The target was an HTH OST-type domain-containing protein, possibly a single domain of it.

Target sequence: MQLSEGTGHSESPESATEYLRSAVEASSDDNGWASLSNVGGLIVKRYPDFDARTYGYAKLSKLIRSLDAFELCSSHTQGKQAVLYVREKKHYD

Starting minibinder sequence: KSISSEISAKKLRQLYKLLRIYLDEFFDDDDDDDDSSKNAEIYYQALKEVIKNYKTKSKEELKEEQKEKAKKLKNPELFLEFVDNVLDILAAA

Computed backbone of the complex, before any changes:
Amino acid sequence: MQLSEGTGHSESPESATEYLRSAVEASSDDNGWASLSNVGGLIVKRYPDFDARTYGYAKLSKLIRSLDAFELCSSHTQGKQAVLYVREKKHYD
Amino acid sequence: KSISSEISAKKLRQLYKLLRIYLDEFFDDDDDDDDSSKNAEIYYQALKEVIKNYKTKSKEELKEEQKEKAKKLKNPELFLEFVDNVLDILAAA
Repeated sequence: MQLSEGTGHSESPESATEYLRSAVEASSDDNGWASLSNVGGLIVKRYPDFDARTYGYAKLSKLIRSLDAFELCSSHTQGKQAVLYVREKKHYD
Repeated sequence: KSISSEISAKKLRQLYKLLRIYLDEFFDDDDDDDDSSKNAEIYYQALKEVIKNYKTKSKEELKEEQKEKAKKLKNPELFLEFVDNVLDILAAA
């Protein structure tokens, strides 16, 4: 297991996990779900050099899907645009 | 006094990263150019107005002024969240 977080230009997708976990925890609701927009906004504010493209993905949602630590869910509301939500997977026990 | 002395290049990059997240991740870019183009213009106009006025107007005033734009969007709450994030970045040291 590699601890590659925090050294700047790391390109390993796993190094994005800690940035994303921090943002999800900070923005999640009582059920653990955080909107992707809140997560993305917090990432930009806390980690100005962060960019999904560093990890080979054009979109933040694609990067998150590549990481086993997270799950994505879309919410459809009549008359509204679908919204993506992110939650850290708790390893079941 | 020059506007460039007020907004650092790094902050401006952060703001454009934020804008891009909202336009790319939440609008699908399914190439329905009518909705996509209109939303992009509204978000970009809001970004410009907030950058121009954040030192002379309170956060509450700026958010209130953007509510009319929010009504033109399918997801007004998402847009107002974007405005909050812009203000947070501008307020950071």

All structures and binding effects described here were computed, not measured in a laboratory.

## Design 1: Phe27Ser

The binder's loop residue Phe27, which only grazed target Gln81, became serine. Phe27Ser left predicted binding about as it was, and the starting design remained the incumbent. Serine made no lasting contact with the target, so the ring had probably contributed little in this setting.

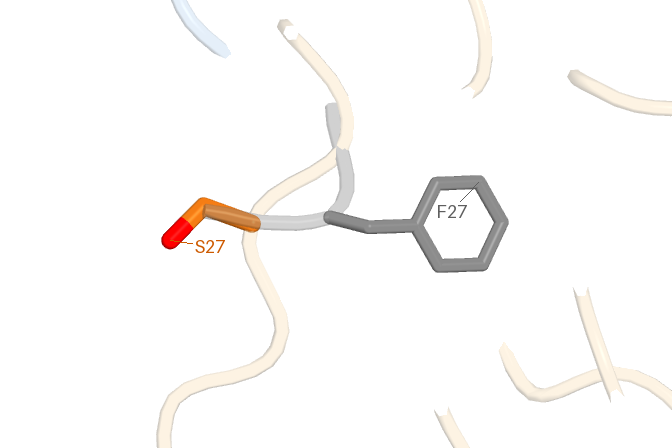
Phe27Ser, with the old binder overlaid on the new pose, the old side chain gray and the new one orange; target residues, blue in these close-ups, were too distant to draw. Dashes in these pictures mark polar contacts in a single prediction; only those that persist from model to model count as bonds in the text.

## Design 2: Glu25Phe

Glu25, in the same binder loop, lay against target Leu36, Lys59 and Leu60, and hydrogen-bonded to Ser61 and the backbone of Leu60 and Ser61. With Glu25Phe, the binder was predicted to hold the target less firmly. The ring rested on target Leu36 and Ser37, but the hydrogen bonds were gone. Nonpolar contact apparently could not replace them.

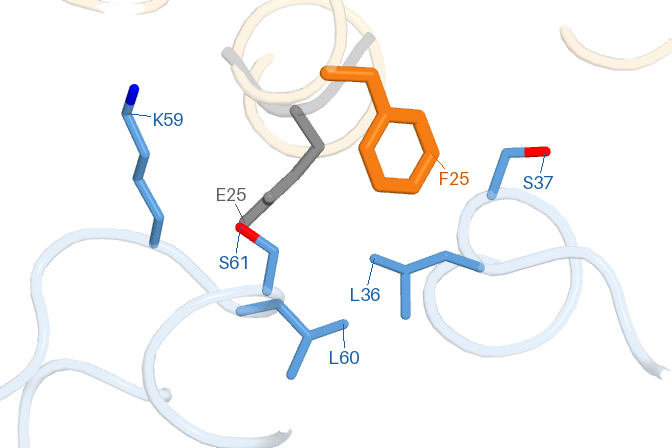
Glu25Phe with target Leu36, Ser37, Lys59, Leu60 and Ser61.

## Design 3: Leu18Phe

Leu18, on the binder's first helix, lightly brushed target Gly41 and Val44. It seemed that Leu18Phe left predicted affinity about where it was, and the change was not kept. Phenylalanine settled against target Gly40, Gly41 and Val44, while binder Ile21 lost Gly40 and binder Asn85 lost its hydrogen bond to target Lys45. Gains and losses may have cancelled.

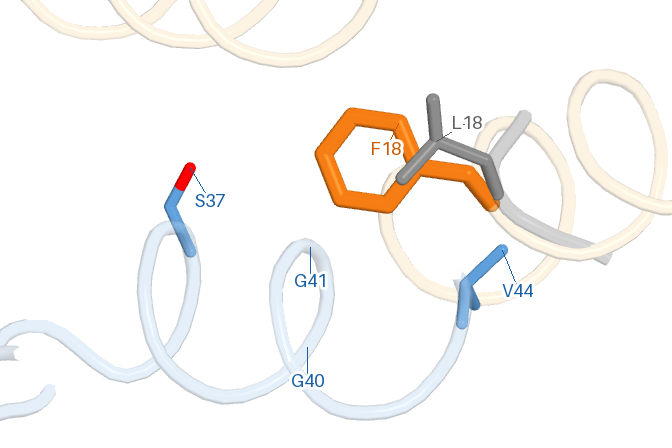
Leu18Phe with target Ser37, Gly40, Gly41 and Val44.

## Design 4: Asp88Tyr

Asp88, on the binder's fourth helix, formed a salt bridge with target Lys45. The predicted affinity conferred by Asp88Tyr trailed that of the incumbent. Tyrosine still lay against the lysine but offered no negative charge, which suggested that the charge pairing mattered more than contact alone.

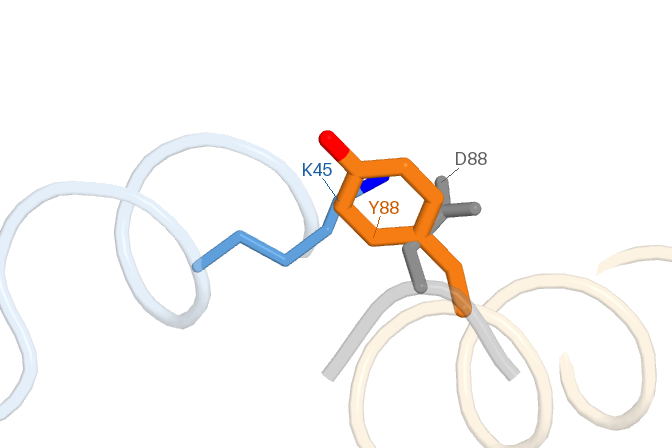
Asp88Tyr with target Lys45.

## Design 5: Arg20Asp

Arg20, on the binder's first helix, sat near the like charge of target Arg53. In the predictions, Arg20Asp appeared roughly neutral, and the incumbent stayed. Aspartate did form a salt bridge with Arg53. The contacts did not explain why this brought no gain, though exposed charge pairs often contribute little because water screens them.

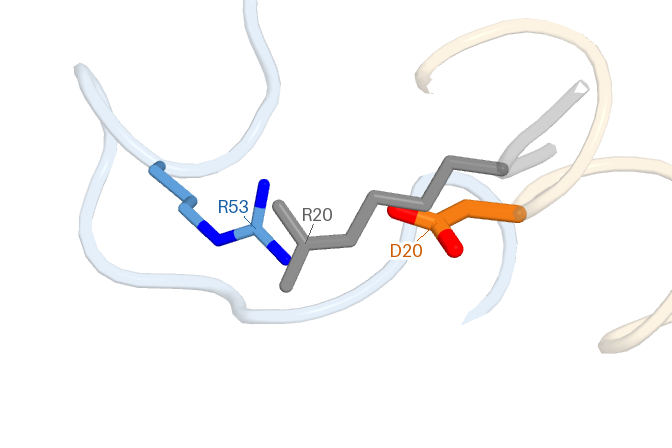
Arg20Asp with target Arg53.

## Design 6: Leu18Pro

Binder Leu18, still only in glancing contact with target Gly41 and Val44, became proline. For Leu18Pro, predicted binding was far lower. The binder could not be placed on the target with any confidence. Proline lacks the backbone NH needed within a helix, so it probably distorted the helix that carried much of the interface.

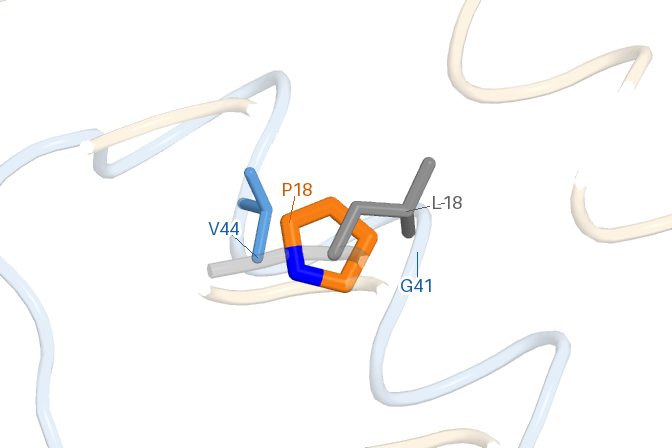
Leu18Pro with target Gly41 and Val44.

## Design 7: Ser36Ala

Ser36, on the binder's second helix, had no persistent contact with the target. Ser36Ala left computed binding essentially unchanged and was not adopted. Alanine stayed clear of the target too, as might be expected of a small substitution away from the interface.

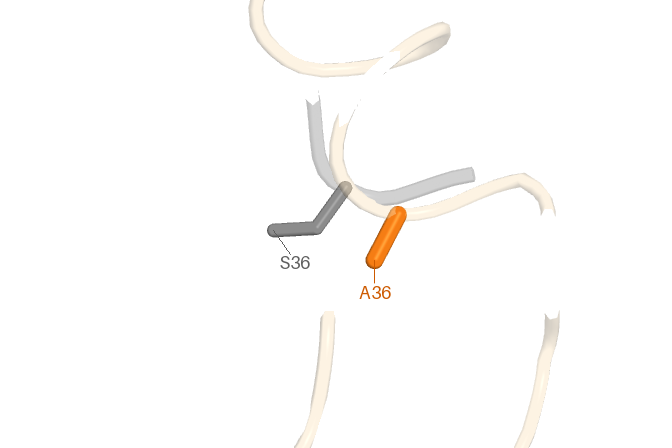
Ser36Ala, with no target residue near enough to draw.

## Design 8: Ile21Met

Ile21, on the binder's first helix, rested on target Gly40. With Ile21Met, the binder was predicted to hold the target more firmly, and this design became the incumbent.

Methionine kept Gly40 and also reached target Val44 and Leu60. Binder Leu18 settled onto Val44, while binder Phe26 gained contact with Gly40 and a backbone hydrogen bond to target Leu84. Glycine leaves room on a helix surface, and a long, flexible, nonpolar side chain could probably cross that space to hydrophobic neighbours that isoleucine had missed.

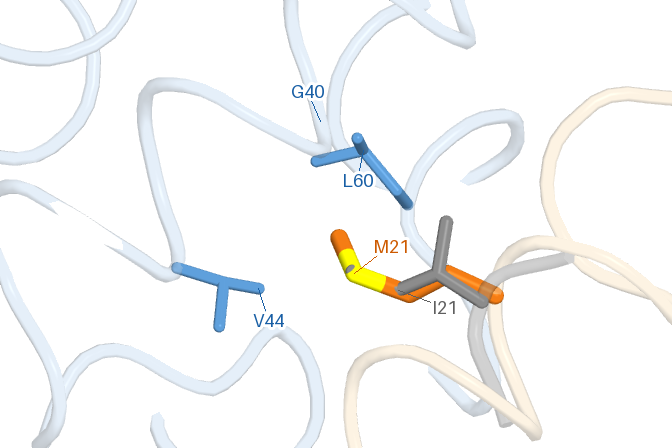
Ile21Met with target Gly40, Val44 and Leu60.

## Design 9: Leu78Gly

Leu78, on the binder's fourth helix, lay against target Val83 in the new incumbent. It seemed that Leu78Gly left predicted affinity much lower. Glycine only skimmed target Ser37, and the binder moved on the target. Despite some new contacts, binder Met21 lost target Leu60 and binder Asp24 lost its salt bridge to target Lys59. Removing the leucine probably cost both hydrophobic contact and helix stability.

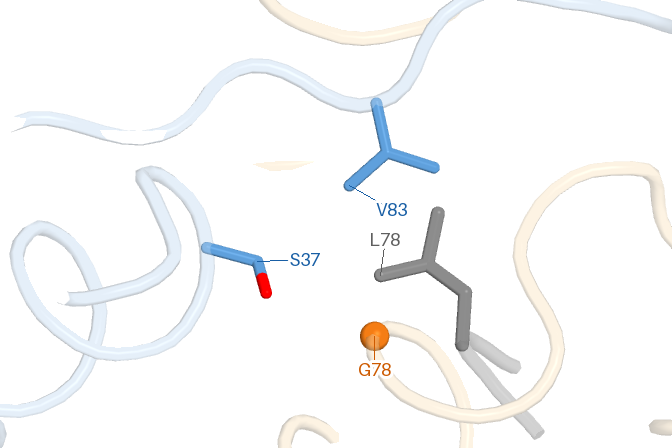
Leu78Gly with target Ser37 and Val83.

## Design 10: Phe26His

The binder's loop residue Phe26 covered target Leu36, Ser37 and Gly40, and its backbone hydrogen-bonded to that of target Leu84. The predicted affinity conferred by Phe26His fell short of the incumbent's. Histidine made only faint contact with target Ser37, Gln81 and Ala82, and binder Met21 lost target Val44 and Leu60. The more polar ring was probably a poor partner for the surface around target Leu36.

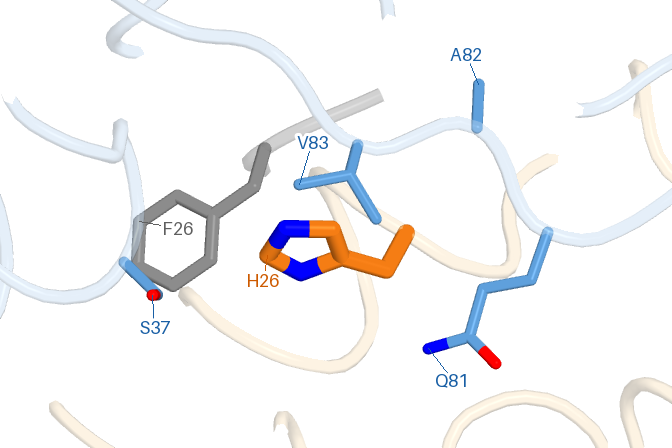
Phe26His with target Ser37, Gln81, Ala82 and Val83, the old binder overlaid on the new pose.

## Design 11: Asp29Glu

Asp29, in the binder's loop, formed salt bridges with target Lys59 and Lys62. In the predictions, Asp29Glu appeared to compromise binding. Glutamate kept the charge but held no stable target contact, and binder Met21 again lost target Val44 and Leu60. The extra methylene may have misplaced the carboxylate or altered the loop's preferred shape.

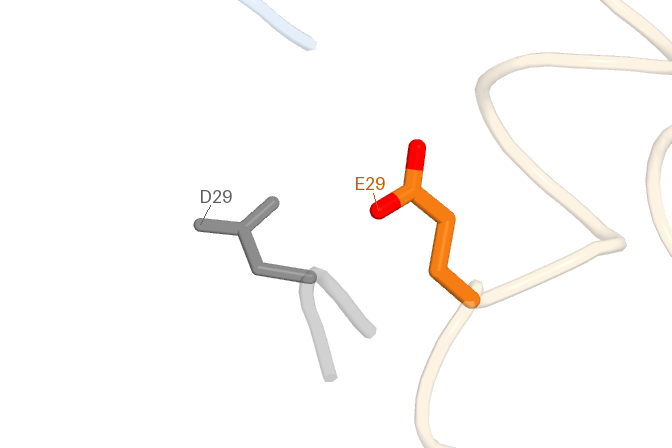
Asp29Glu, with the old binder overlaid on the new pose and no target residue near enough to draw.

## Design 12: Phe26Ile

Binder Phe26, with its contacts to target Leu36, Ser37 and Gly40 and its backbone bond to Leu84, became isoleucine. For Phe26Ile, predicted binding was higher, and the design became the incumbent, carrying Ile21Met with it.

Isoleucine retained only Leu36 and Ser37, and binder Met21 lost target Val44. Nearby, however, binder Tyr22 gained a hydrogen bond to the backbone of target Ser37, the backbone of binder Phe27 bonded to target Lys59, and binder Asp28 met target Leu84. A compact side chain that, unlike histidine, stayed nonpolar may have let the whole loop sit better.

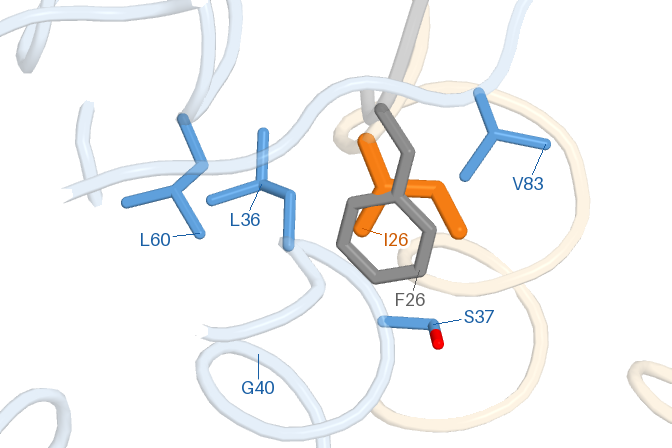
Phe26Ile with target Leu36, Ser37, Gly40, Leu60 and Val83.

## Design 13: Lys17Ile

Lys17, on the binder's first helix, lay along target Val44 and hydrogen-bonded to the backbone of target Pro48 and Phe50. Lys17Ile sharply weakened predicted binding. Isoleucine scarcely reached Val44 and Phe50, and other contacts went too, including the salt bridge from binder Asp24 to target Lys59. A short side chain with no hydrogen-bond donor presumably could not anchor this target loop.

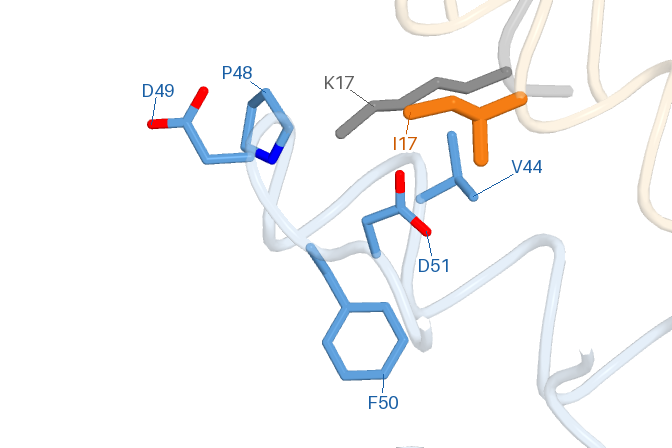
Lys17Ile with target Val44, Pro48, Asp49, Phe50 and Asp51.

## Design 14: Lys17Gln

Binder Lys17, which spanned target Val44 to reach the backbone of Pro48 and Phe50, became glutamine. With Lys17Gln, the binder was predicted to hold the target about as firmly, and lysine was retained. Glutamine reproduced the same contacts. Together with the isoleucine result, this suggested that the position needed reach and a hydrogen-bond donor, while positive charge was dispensable.

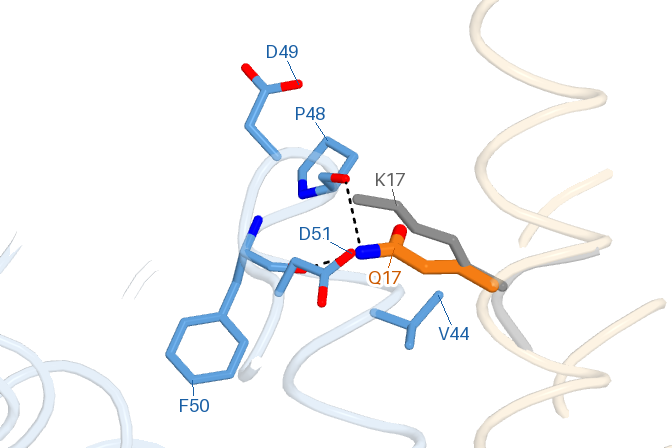
Lys17Gln with target Val44, Pro48, Asp49, Phe50 and Asp51.

## Design 15: Phe27Gln

In the incumbent, binder Phe27 rested on target Gln81, and its backbone hydrogen-bonded to target Lys59 and Ser61. It seemed that Phe27Gln left predicted affinity far lower. Glutamine only brushed Lys59, the binder was repositioned, and binder Asp24 and Glu25 lost bonds to target Lys59 and Ser61, respectively.

Serine had been tolerated here in the starting design, when Phe27 was hardly engaged. The ring may have become important for holding the loop after the intervening changes, although the two substitutions were never compared on the same binder.

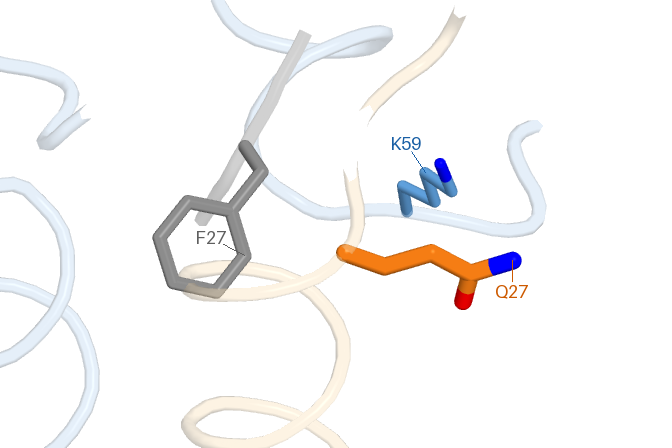
Phe27Gln with target Lys59, the old binder overlaid on the new pose.

## Design 16: Leu18Arg

Binder Leu18 now sat against target Val44. The predicted affinity conferred by Leu18Arg lay far below the incumbent's. Arginine kept Val44 and bonded to the backbone of target Phe50, but the binder shifted, and its Gln14 and Lys17 lost hydrogen bonds to the backbone of target Val44 and Pro48, respectively. Accommodating a long, charged side chain probably displaced these established anchors.

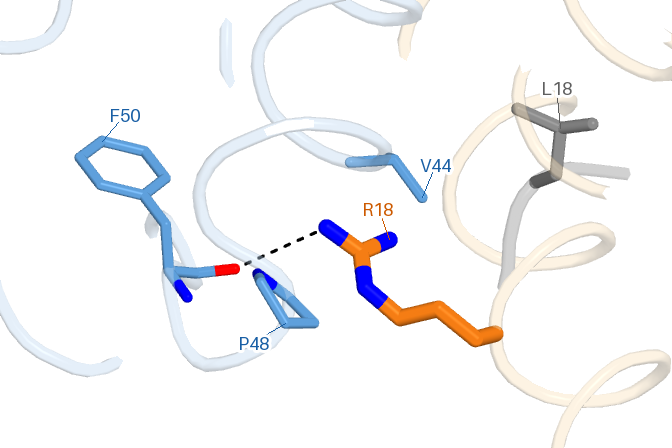
Leu18Arg with target Val44, Pro48 and Phe50, the old binder overlaid on the new pose.

## Design 17: Met21Arg

Binder Met21 lay across target Gly40 and Leu60. In the predictions, Met21Arg appeared to weaken binding. Arginine kept both contacts and added a hydrogen bond to the Gly40 backbone, so the contacts alone did not explain the loss. A plausible cause was the cost of stripping water from a charged group in a largely nonpolar site.

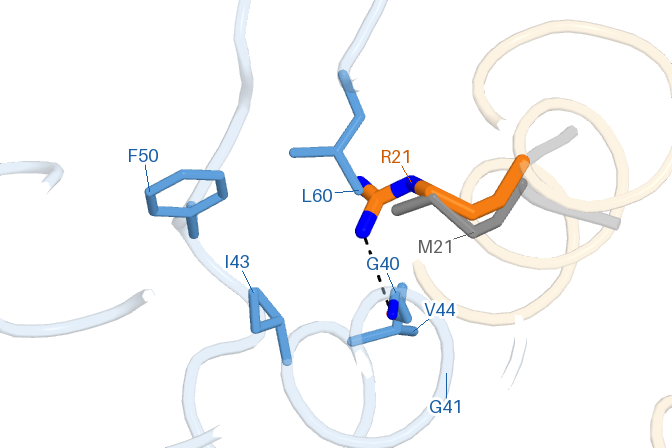
Met21Arg with target Gly40, Gly41, Ile43, Val44, Phe50 and Leu60.

## Design 18: Leu18Tyr

Binder Leu18, resting on target Val44, became tyrosine. For Leu18Tyr, predicted binding was much lower. Tyrosine covered target Gly40, Gly41 and Val44 and hydrogen-bonded to Ser37, but the binder moved. Its Tyr22, Asp24 and Glu25 lost bonds to target Ser37, Lys59 and Ser61, respectively.

Phenylalanine had been tolerated in the starting design, so ring size alone was an unlikely cause. The hydroxyl may have competed with Tyr22 for Ser37, or the revised interface may have left less room.

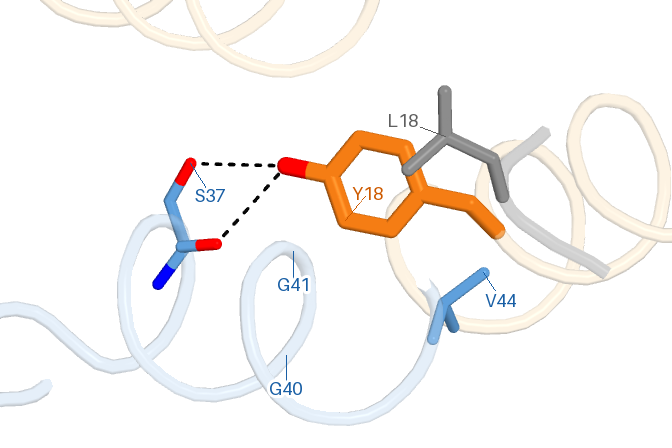
Leu18Tyr with target Ser37, Gly40, Gly41 and Val44.

## What the predictions favored

The best design overall was design 12, which combined Ile21Met and Phe26Ile. It was predicted to bind far better than the starting design, with a confidently modelled interface.

Final sequence: KSISSEISAKKLRQLYKLLRMYLDEIFDDDDDDDDSSKNAEIYYQALKEVIKNYKTKSKEELKEEQKEKAKKLKNPELFLEFVDNVLDILAAA

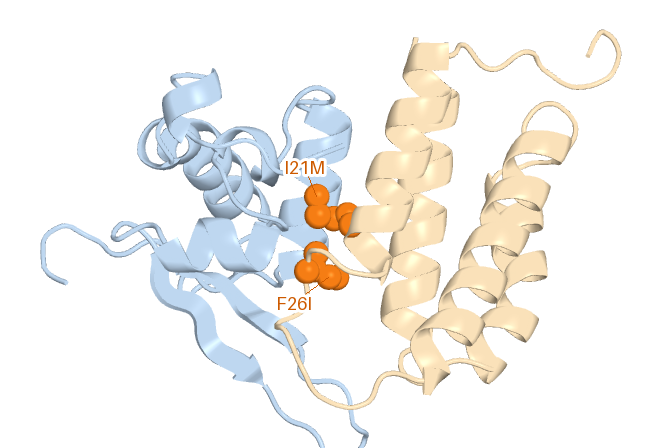
The final complex, with the target pale blue, the binder pale orange and the side chains that differ from the start shown as orange spheres.

The predictions favored nonpolar side chains of suitable shape against the target surface formed by Leu36, Ser37, Gly40, Val44 and Leu60. On the binder, that meant flexible methionine at 21, compact isoleucine at 26 and leucine at 18. They also favored keeping binder Leu78 and, in the improved loop, Phe27.

Around that patch, they favored well-placed polar groups. Binder position 17 needed a long donor, lysine or glutamine, for the backbone of target Pro48 and Phe50. Binder Glu25 engaged target Leu60 and Ser61, Asp29 paired with target Lys59 and Lys62, and Asp88 paired with target Lys45. Binder Gln14, Tyr22, Asp24, Asp28, Glu81, Asn85 and Ile89 also contacted the target in the final model, but were never varied.

The predictions disfavored proline at 18 and glycine at 78 in the binder's helices, arginine at 18 or 21, tyrosine at 18 and histidine at 26. They also disfavored trading the polar anchors at 17, 25 and 88 for hydrophobic bulk, or even lengthening Asp29. A new hydrogen bond or salt bridge was not enough by itself: the favored changes were nonpolar substitutions that also brought neighbouring binder residues into contact with the target.